Side-chain changes in a minibinder against a PRC-barrel protein

The binder covered a surface with two different characters on its target, a PRC-barrel domain-containing protein from Alphaproteobacteria. One part was a hydrophobic, glycine-rich loop with its neighbouring strands, and the other was a helix bearing lysine and glutamate side chains. All structures and binding effects described here were computed, and none was measured experimentally.

Target sequence: MTVTRSDYPESIENRLPVEETDRTISSDKVSGTSVYDAQDQKIGPIHCVMIDKYDGQVRYAVMSFGGFLGMGEQYHPLPWSVLRYDEKLGGYVVGIKKEALETGPSFGRDKMPAFDRAYGMGVYGHYGVPF

Starting binder sequence: MTEEERKRAKAILEKEQKELKEKHPGVKAIFFSPNGAFINPDPNMSEEEAKEVRKLAEEAVKRAKEEAKQ

The 70-residue binder set its first helix and first strand against the loop around target F68, while its second strand and second helix faced target K98 and E102. Each variant carried one change to the binder and was compared with the parent, the best design up to that point.

1. R54H, in the second helix, ranked far lower than the parent. The arginine had lain against target K98 and E102 and formed salt bridges with E99 and E102. The variant could not be placed confidently on the target. Histidine is shorter and mostly neutral, so it probably lacked the reach and charge to engage those glutamates.

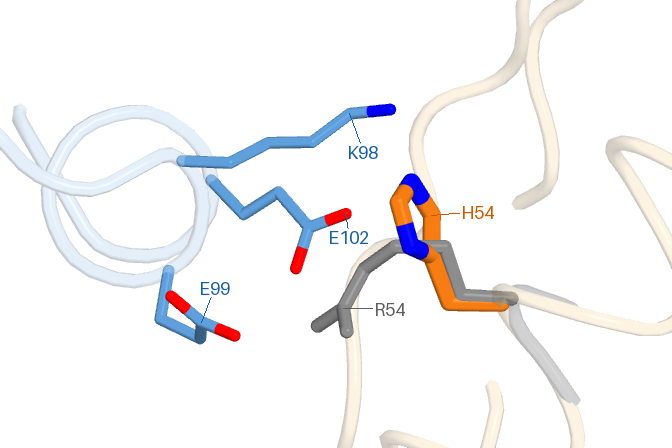
R54H overlaid on the parent's pose, with the old side chain in gray, the new one in orange and target K98, E99 and E102 in blue. Throughout, dashed lines are the polar contacts of just the one model drawn; the discussion ignores those that don't recur across predictions.

2. With A9E, in the first helix, predicted affinity fell sharply. The alanine had only grazed target L69, and no reliable binding arrangement emerged for the variant. A larger, charged side chain may have been unwelcome beside the hydrophobic loop, although so faint an original contact left the cause uncertain.

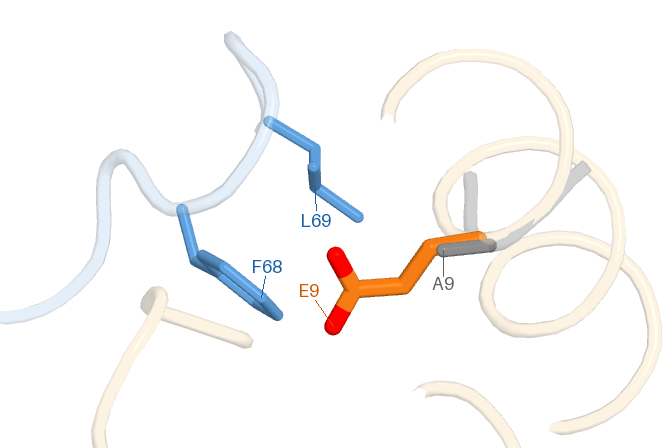
A9E overlaid on the parent's pose, near target F68 and L69.

3. A50I improved the modelled interface and became the parent. In the second helix, the alanine had made no lasting target contact, whereas isoleucine brushed target E99, E102 and T103. Binder E47 and K51 also came to rest against E99. The added bulk may have filled a gap and seated the two helices more snugly.

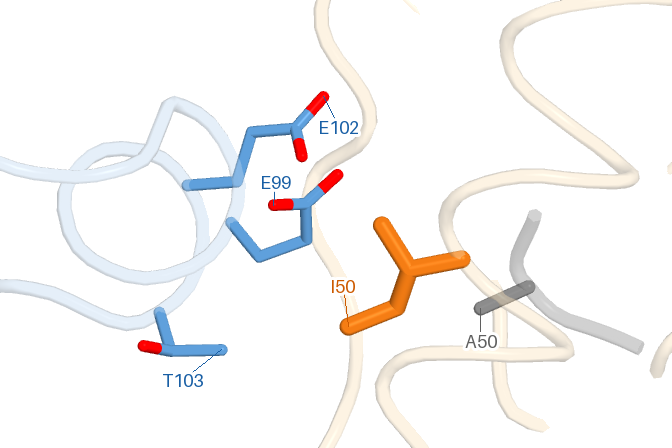
A50I beside target E99, E102 and T103.

4. P34Y left predicted affinity about level and was not kept. Proline, in the loop after the first strand, had rested on target F68, and tyrosine did the same. The aromatic ring found no additional partner.

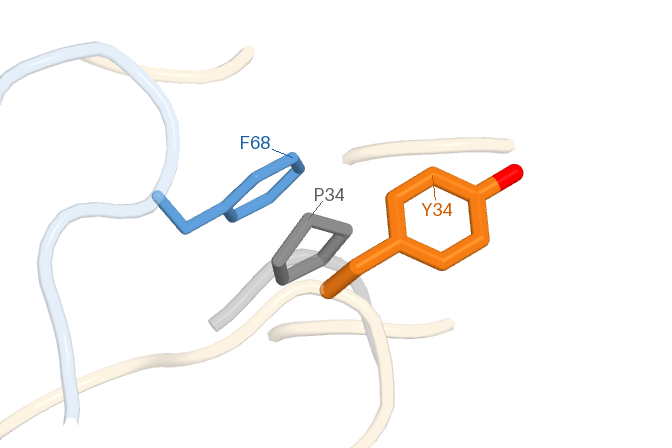
P34Y beside target F68.

5. F31Y, in the first strand, ranked about the same as the parent, which stayed in place. Both rings lay across target F65, G72, E73 and Q74. The site evidently had room for a hydroxyl group but gave it no hydrogen bond to the target.

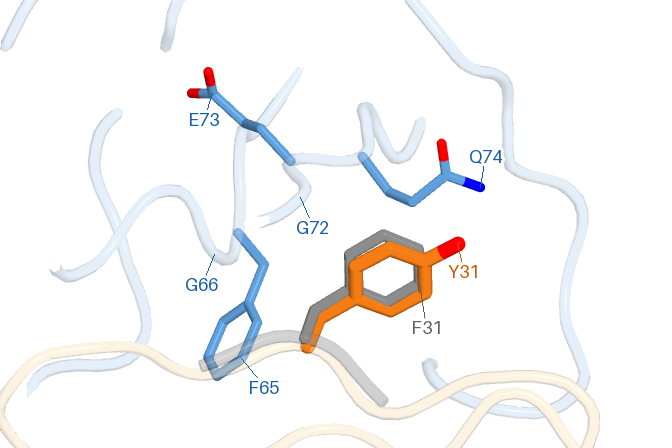
F31Y with target F65, G72, E73 and Q74.

6. Under F32H, the modelled interface deteriorated. This first-strand phenylalanine had packed against target F68 and M71 while its backbone hydrogen-bonded to the backbone of G67 and F68. Histidine retained the interactions with F68 but lost those with G67 and M71. A smaller, more polar ring probably supported the hydrophobic loop less well.

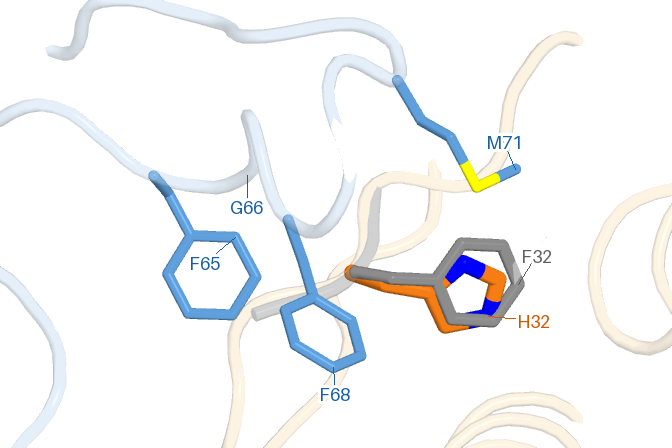
F32H near target F65, F68 and M71.

7. Predicted affinity rose with F38L, and this variant became the parent, carrying A50I with it. From the second strand, phenylalanine had touched target I43, M63, F65, H76, K98, L101 and E102. Leucine kept only F65, K98, L101 and E102, and a close approach between the positive charges of binder R54 and target K98 disappeared. That relief had also occurred in variants 5 and 6 without benefit, so the likelier explanation was that leucine fitted more comfortably between the target's strand and helix.

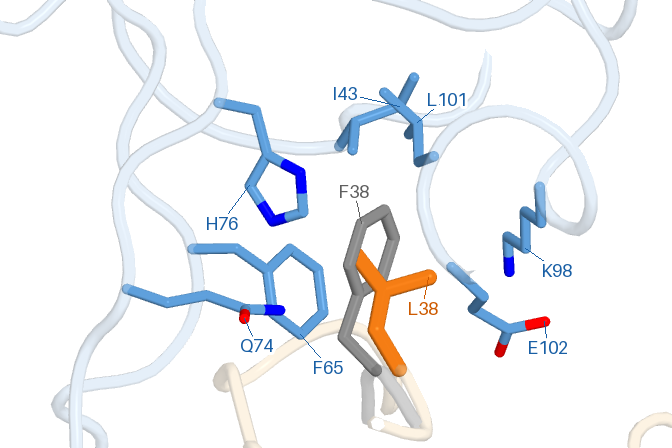
F38L among target I43, F65, H76, K98, L101 and E102.

8. F31I decreased predicted affinity. Isoleucine held on to target F65 and Q74 but no longer covered G72 and E73. New contacts from binder M1 and A9 to target L69, and from binder S33 to target G66, did not compensate. Since tyrosine had been tolerated here, a broad, flat ring seemed to suit this surface better than a branched chain.

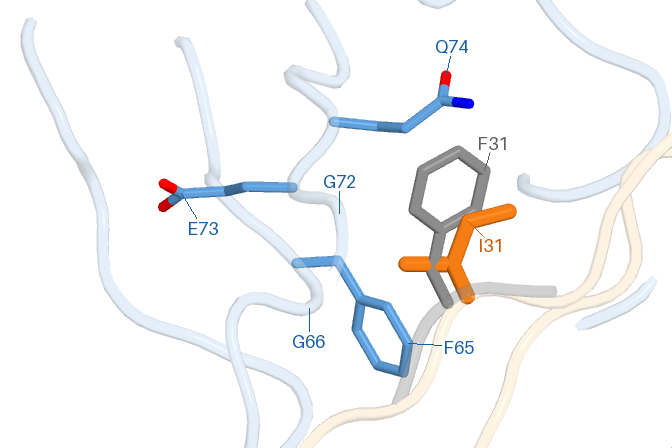
F31I with target F65, G72, E73 and Q74.

9. V61F, in the second helix, was expected to hurt binding. The ring packed against target F68, which valine had scarcely reached. Binder N35 also met target K42, and binder E47 gained a salt bridge with target K97. However, binder L38 lost target L101, and binder E58 lost its salt bridge with target K98. The extra bulk may have shifted the binder, gaining contact at the loop at the expense of established contacts on the helix.

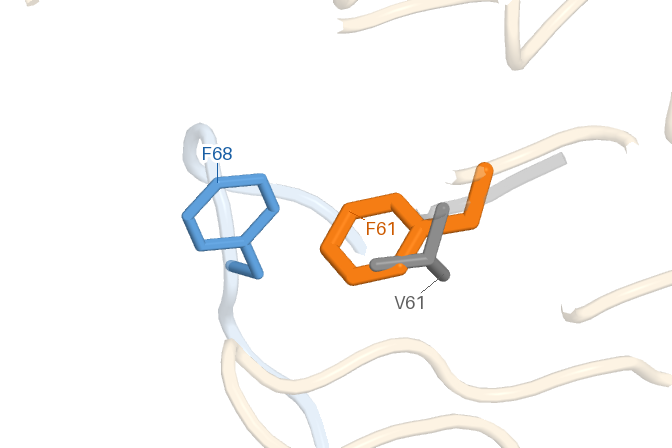
V61F beside target F68.

10. K65F, further along the binder's second helix, ranked lower. Both lysine and phenylalanine lay against target F68, but the variant lost the backbone hydrogen bonds from binder F32 to target G67 and F68. A rigid ring may have pushed the loop out of position where the flexible lysine had accommodated it.

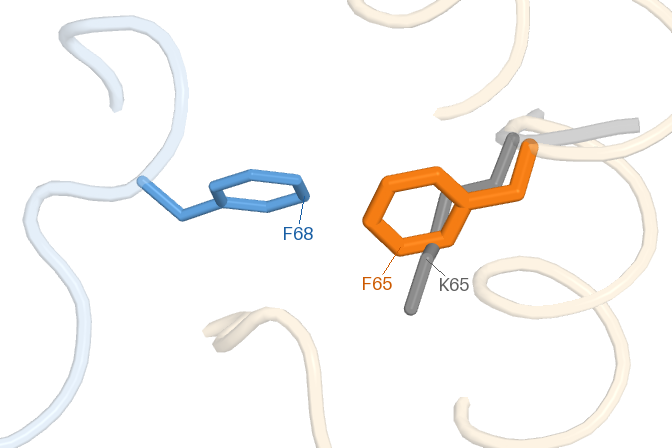
Binder change K65F beside target F68.

11. With F32Y, predicted affinity barely moved, and the parent was retained. Tyrosine preserved the backbone hydrogen bonds to target G67 and F68 and the packing on M71, and it also leaned on F68. Binder A9 gained contact with target L69, and binder I50 with target E102, to no clear advantage. Unlike histidine, tyrosine kept the six-membered ring, which may have been what this site needed.

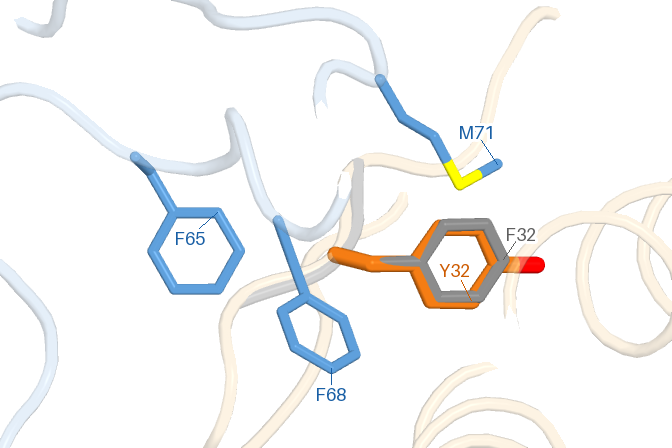
F32Y near target F65, F68 and M71.

12. L38Y made the modelled interface deteriorate severely. Tyrosine still touched target F65 and E102, reached Q74 and H76, and hydrogen-bonded to H76, but it gave up leucine's contacts with K98 and L101. Binder I39 also stopped packing on target E102, while binder E47 gained a salt bridge with target K97. The order of leucine, then phenylalanine, then tyrosine suggested a confined hydrophobic site where a hydrogen bond could not repay a poor fit.

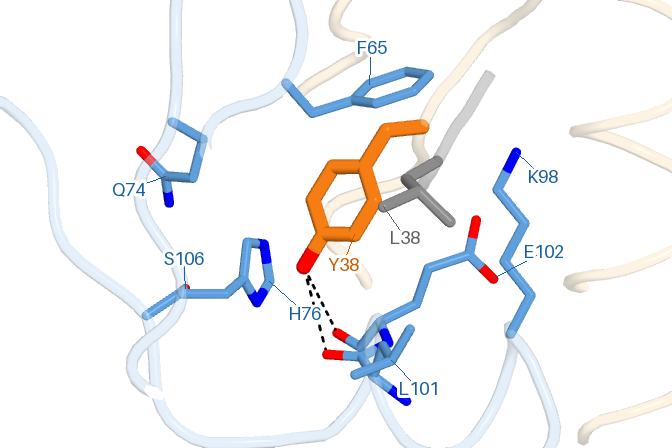
L38Y among target F65, Q74, H76, K98, L101 and E102.

13. S33G, in the first strand, ranked level with the parent and was set aside. Serine had packed against target F65, while glycine only skimmed F65, G66 and F68. The serine side chain apparently contributed little.

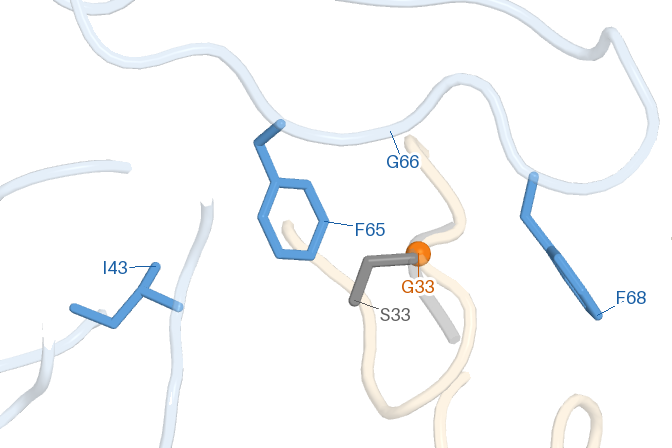
S33G near target F65, G66 and F68.

14. Predicted affinity was essentially unchanged by K18R, which was not adopted. Neither side chain made steady contact with the target from this position in the first helix. Binder E47 no longer sat close to the like charge of target E99, but that brought no evident gain.

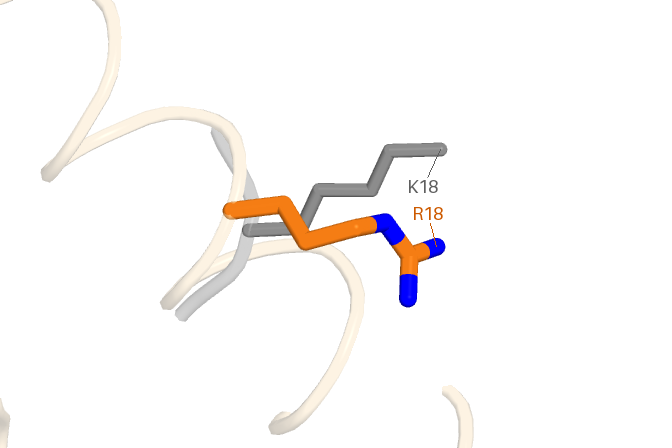
K18R, with no target residue near enough to be drawn.

15. F32L caused a steep fall in predicted affinity. In the parent, phenylalanine had rested on target M71 with its backbone bonded to G67 and F68, but the leucine variant yielded no dependable model of the complex. Taken with histidine and tyrosine, this suggested that the position needed a large aromatic ring and that hydrophobicity alone was insufficient.

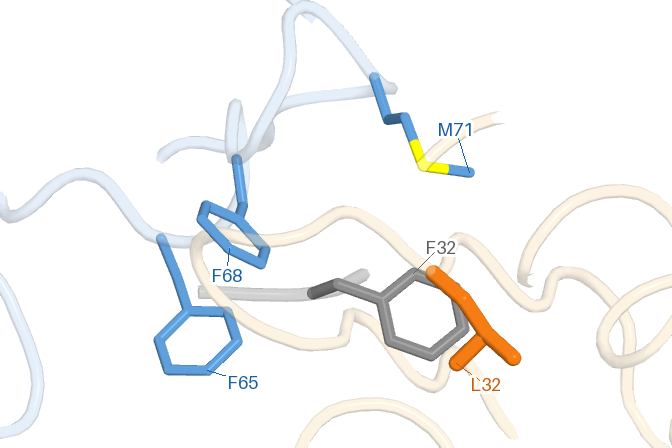
F32L overlaid on the parent's pose, near target F65, F68 and M71.

16. K10R was expected neither to help nor to hurt, so the parent stood. Like lysine, arginine lay along target L69 and M71 from the first helix. It added a hydrogen bond to the L69 backbone, and binder A9 also packed on L69. The new bond may have been worth little because water competes for such partners at an interface's edge.

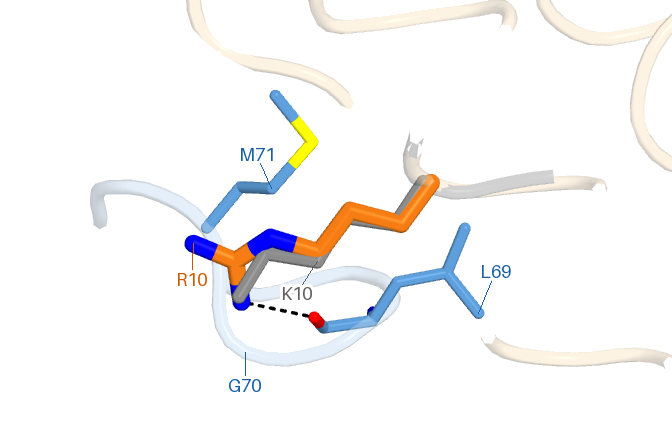
K10R beside target L69, G70 and M71.

17. For N40K, in the second strand, the ranking stayed about the same and the change was dropped. Asparagine had lacked a steady target partner, whereas lysine hydrogen-bonded to target S106. Binder E47 also formed a salt bridge with target K97, and binder I50 packed on target E102. These additional contacts did not explain the flat result.

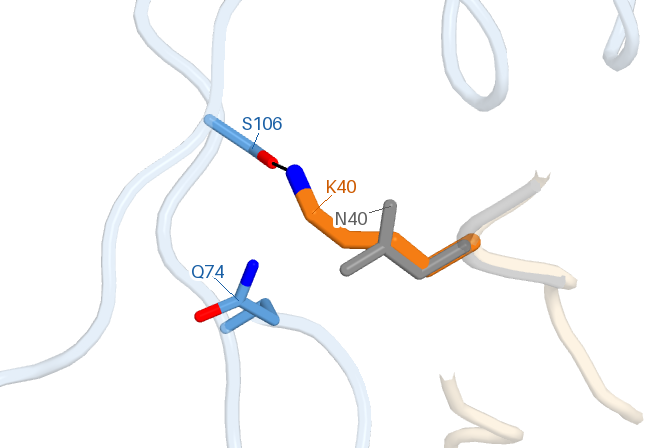
N40K near target Q74 and S106.

18. R6N had no clear effect on predicted affinity and was not carried forward. The shorter, neutral asparagine touched target L69 from the first helix, as arginine had. Neither length nor positive charge appeared important there.

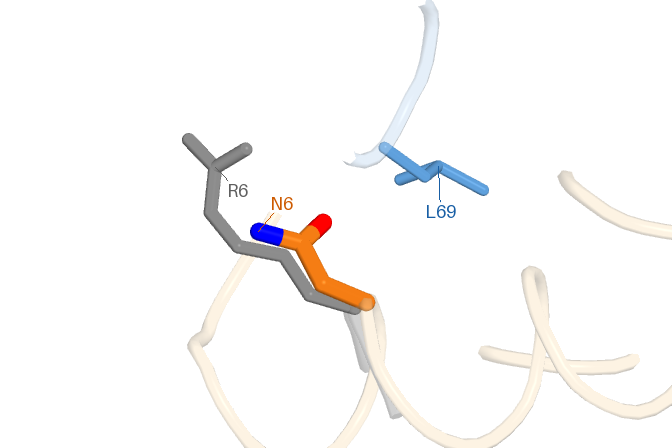
R6N beside target L69.

19. E47T, in the second helix, ranked alongside the parent without replacing it. Glutamate had packed against target E99 despite their shared negative charge, while threonine hardly reached it. The loss of packing may have offset the relief from repulsion.

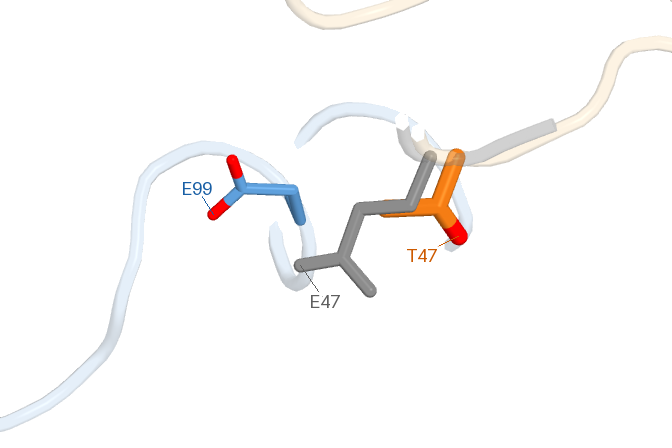
E47T beside target E99.

The best design overall was A50I/F38L, which ranked far higher than the starting binder and had a confidently predicted interface.

Final binder sequence: MTEEERKRAKAILEKEQKELKEKHPGVKAIFFSPNGALINPDPNMSEEEIKEVRKLAEEAVKRAKEEAKQ

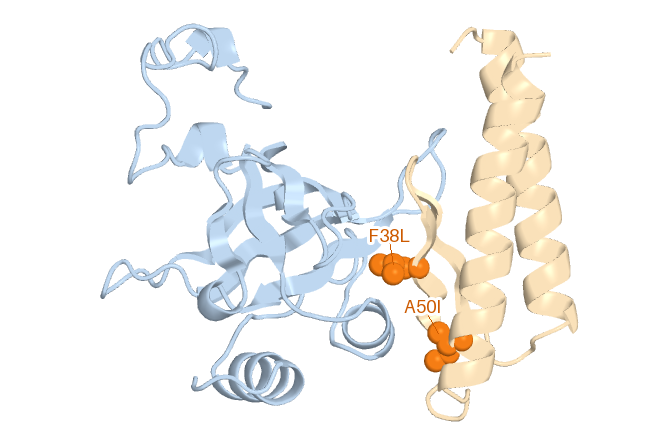
The final complex, with the target in pale blue, the binder in pale orange and the changed side chains, L38 and I50, as orange spheres.

Along the target's loop and strands, the predictions favored phenylalanine or tyrosine at binder positions 31 and 32. The first covered target F65 and G72 to Q74, and the second rested on M71 while pairing its backbone with G67 and F68. At binder position 38, they favored compact, hydrophobic leucine over either aromatic residue, fitted among target F65, K98, L101 and E102.

Along the target's helix, the predictions favored isoleucine over alanine at binder position 50 and arginine over histidine at 54, where it bridged to target E99 and E102. The final model also paired binder K51 with target E99 and binder E58 with target K98, although neither binder position was varied.

The changes tried at binder positions 6, 10, 18, 33, 34, 40 and 47 made little predicted difference. The predictions argued against glutamate at binder position 9, smaller side chains at 31 and 32, and phenylalanine at 61 or 65 beside target F68. Overall, they favored a close fit that preserved the backbone pairing and the arginine salt bridges over simply adding contacts.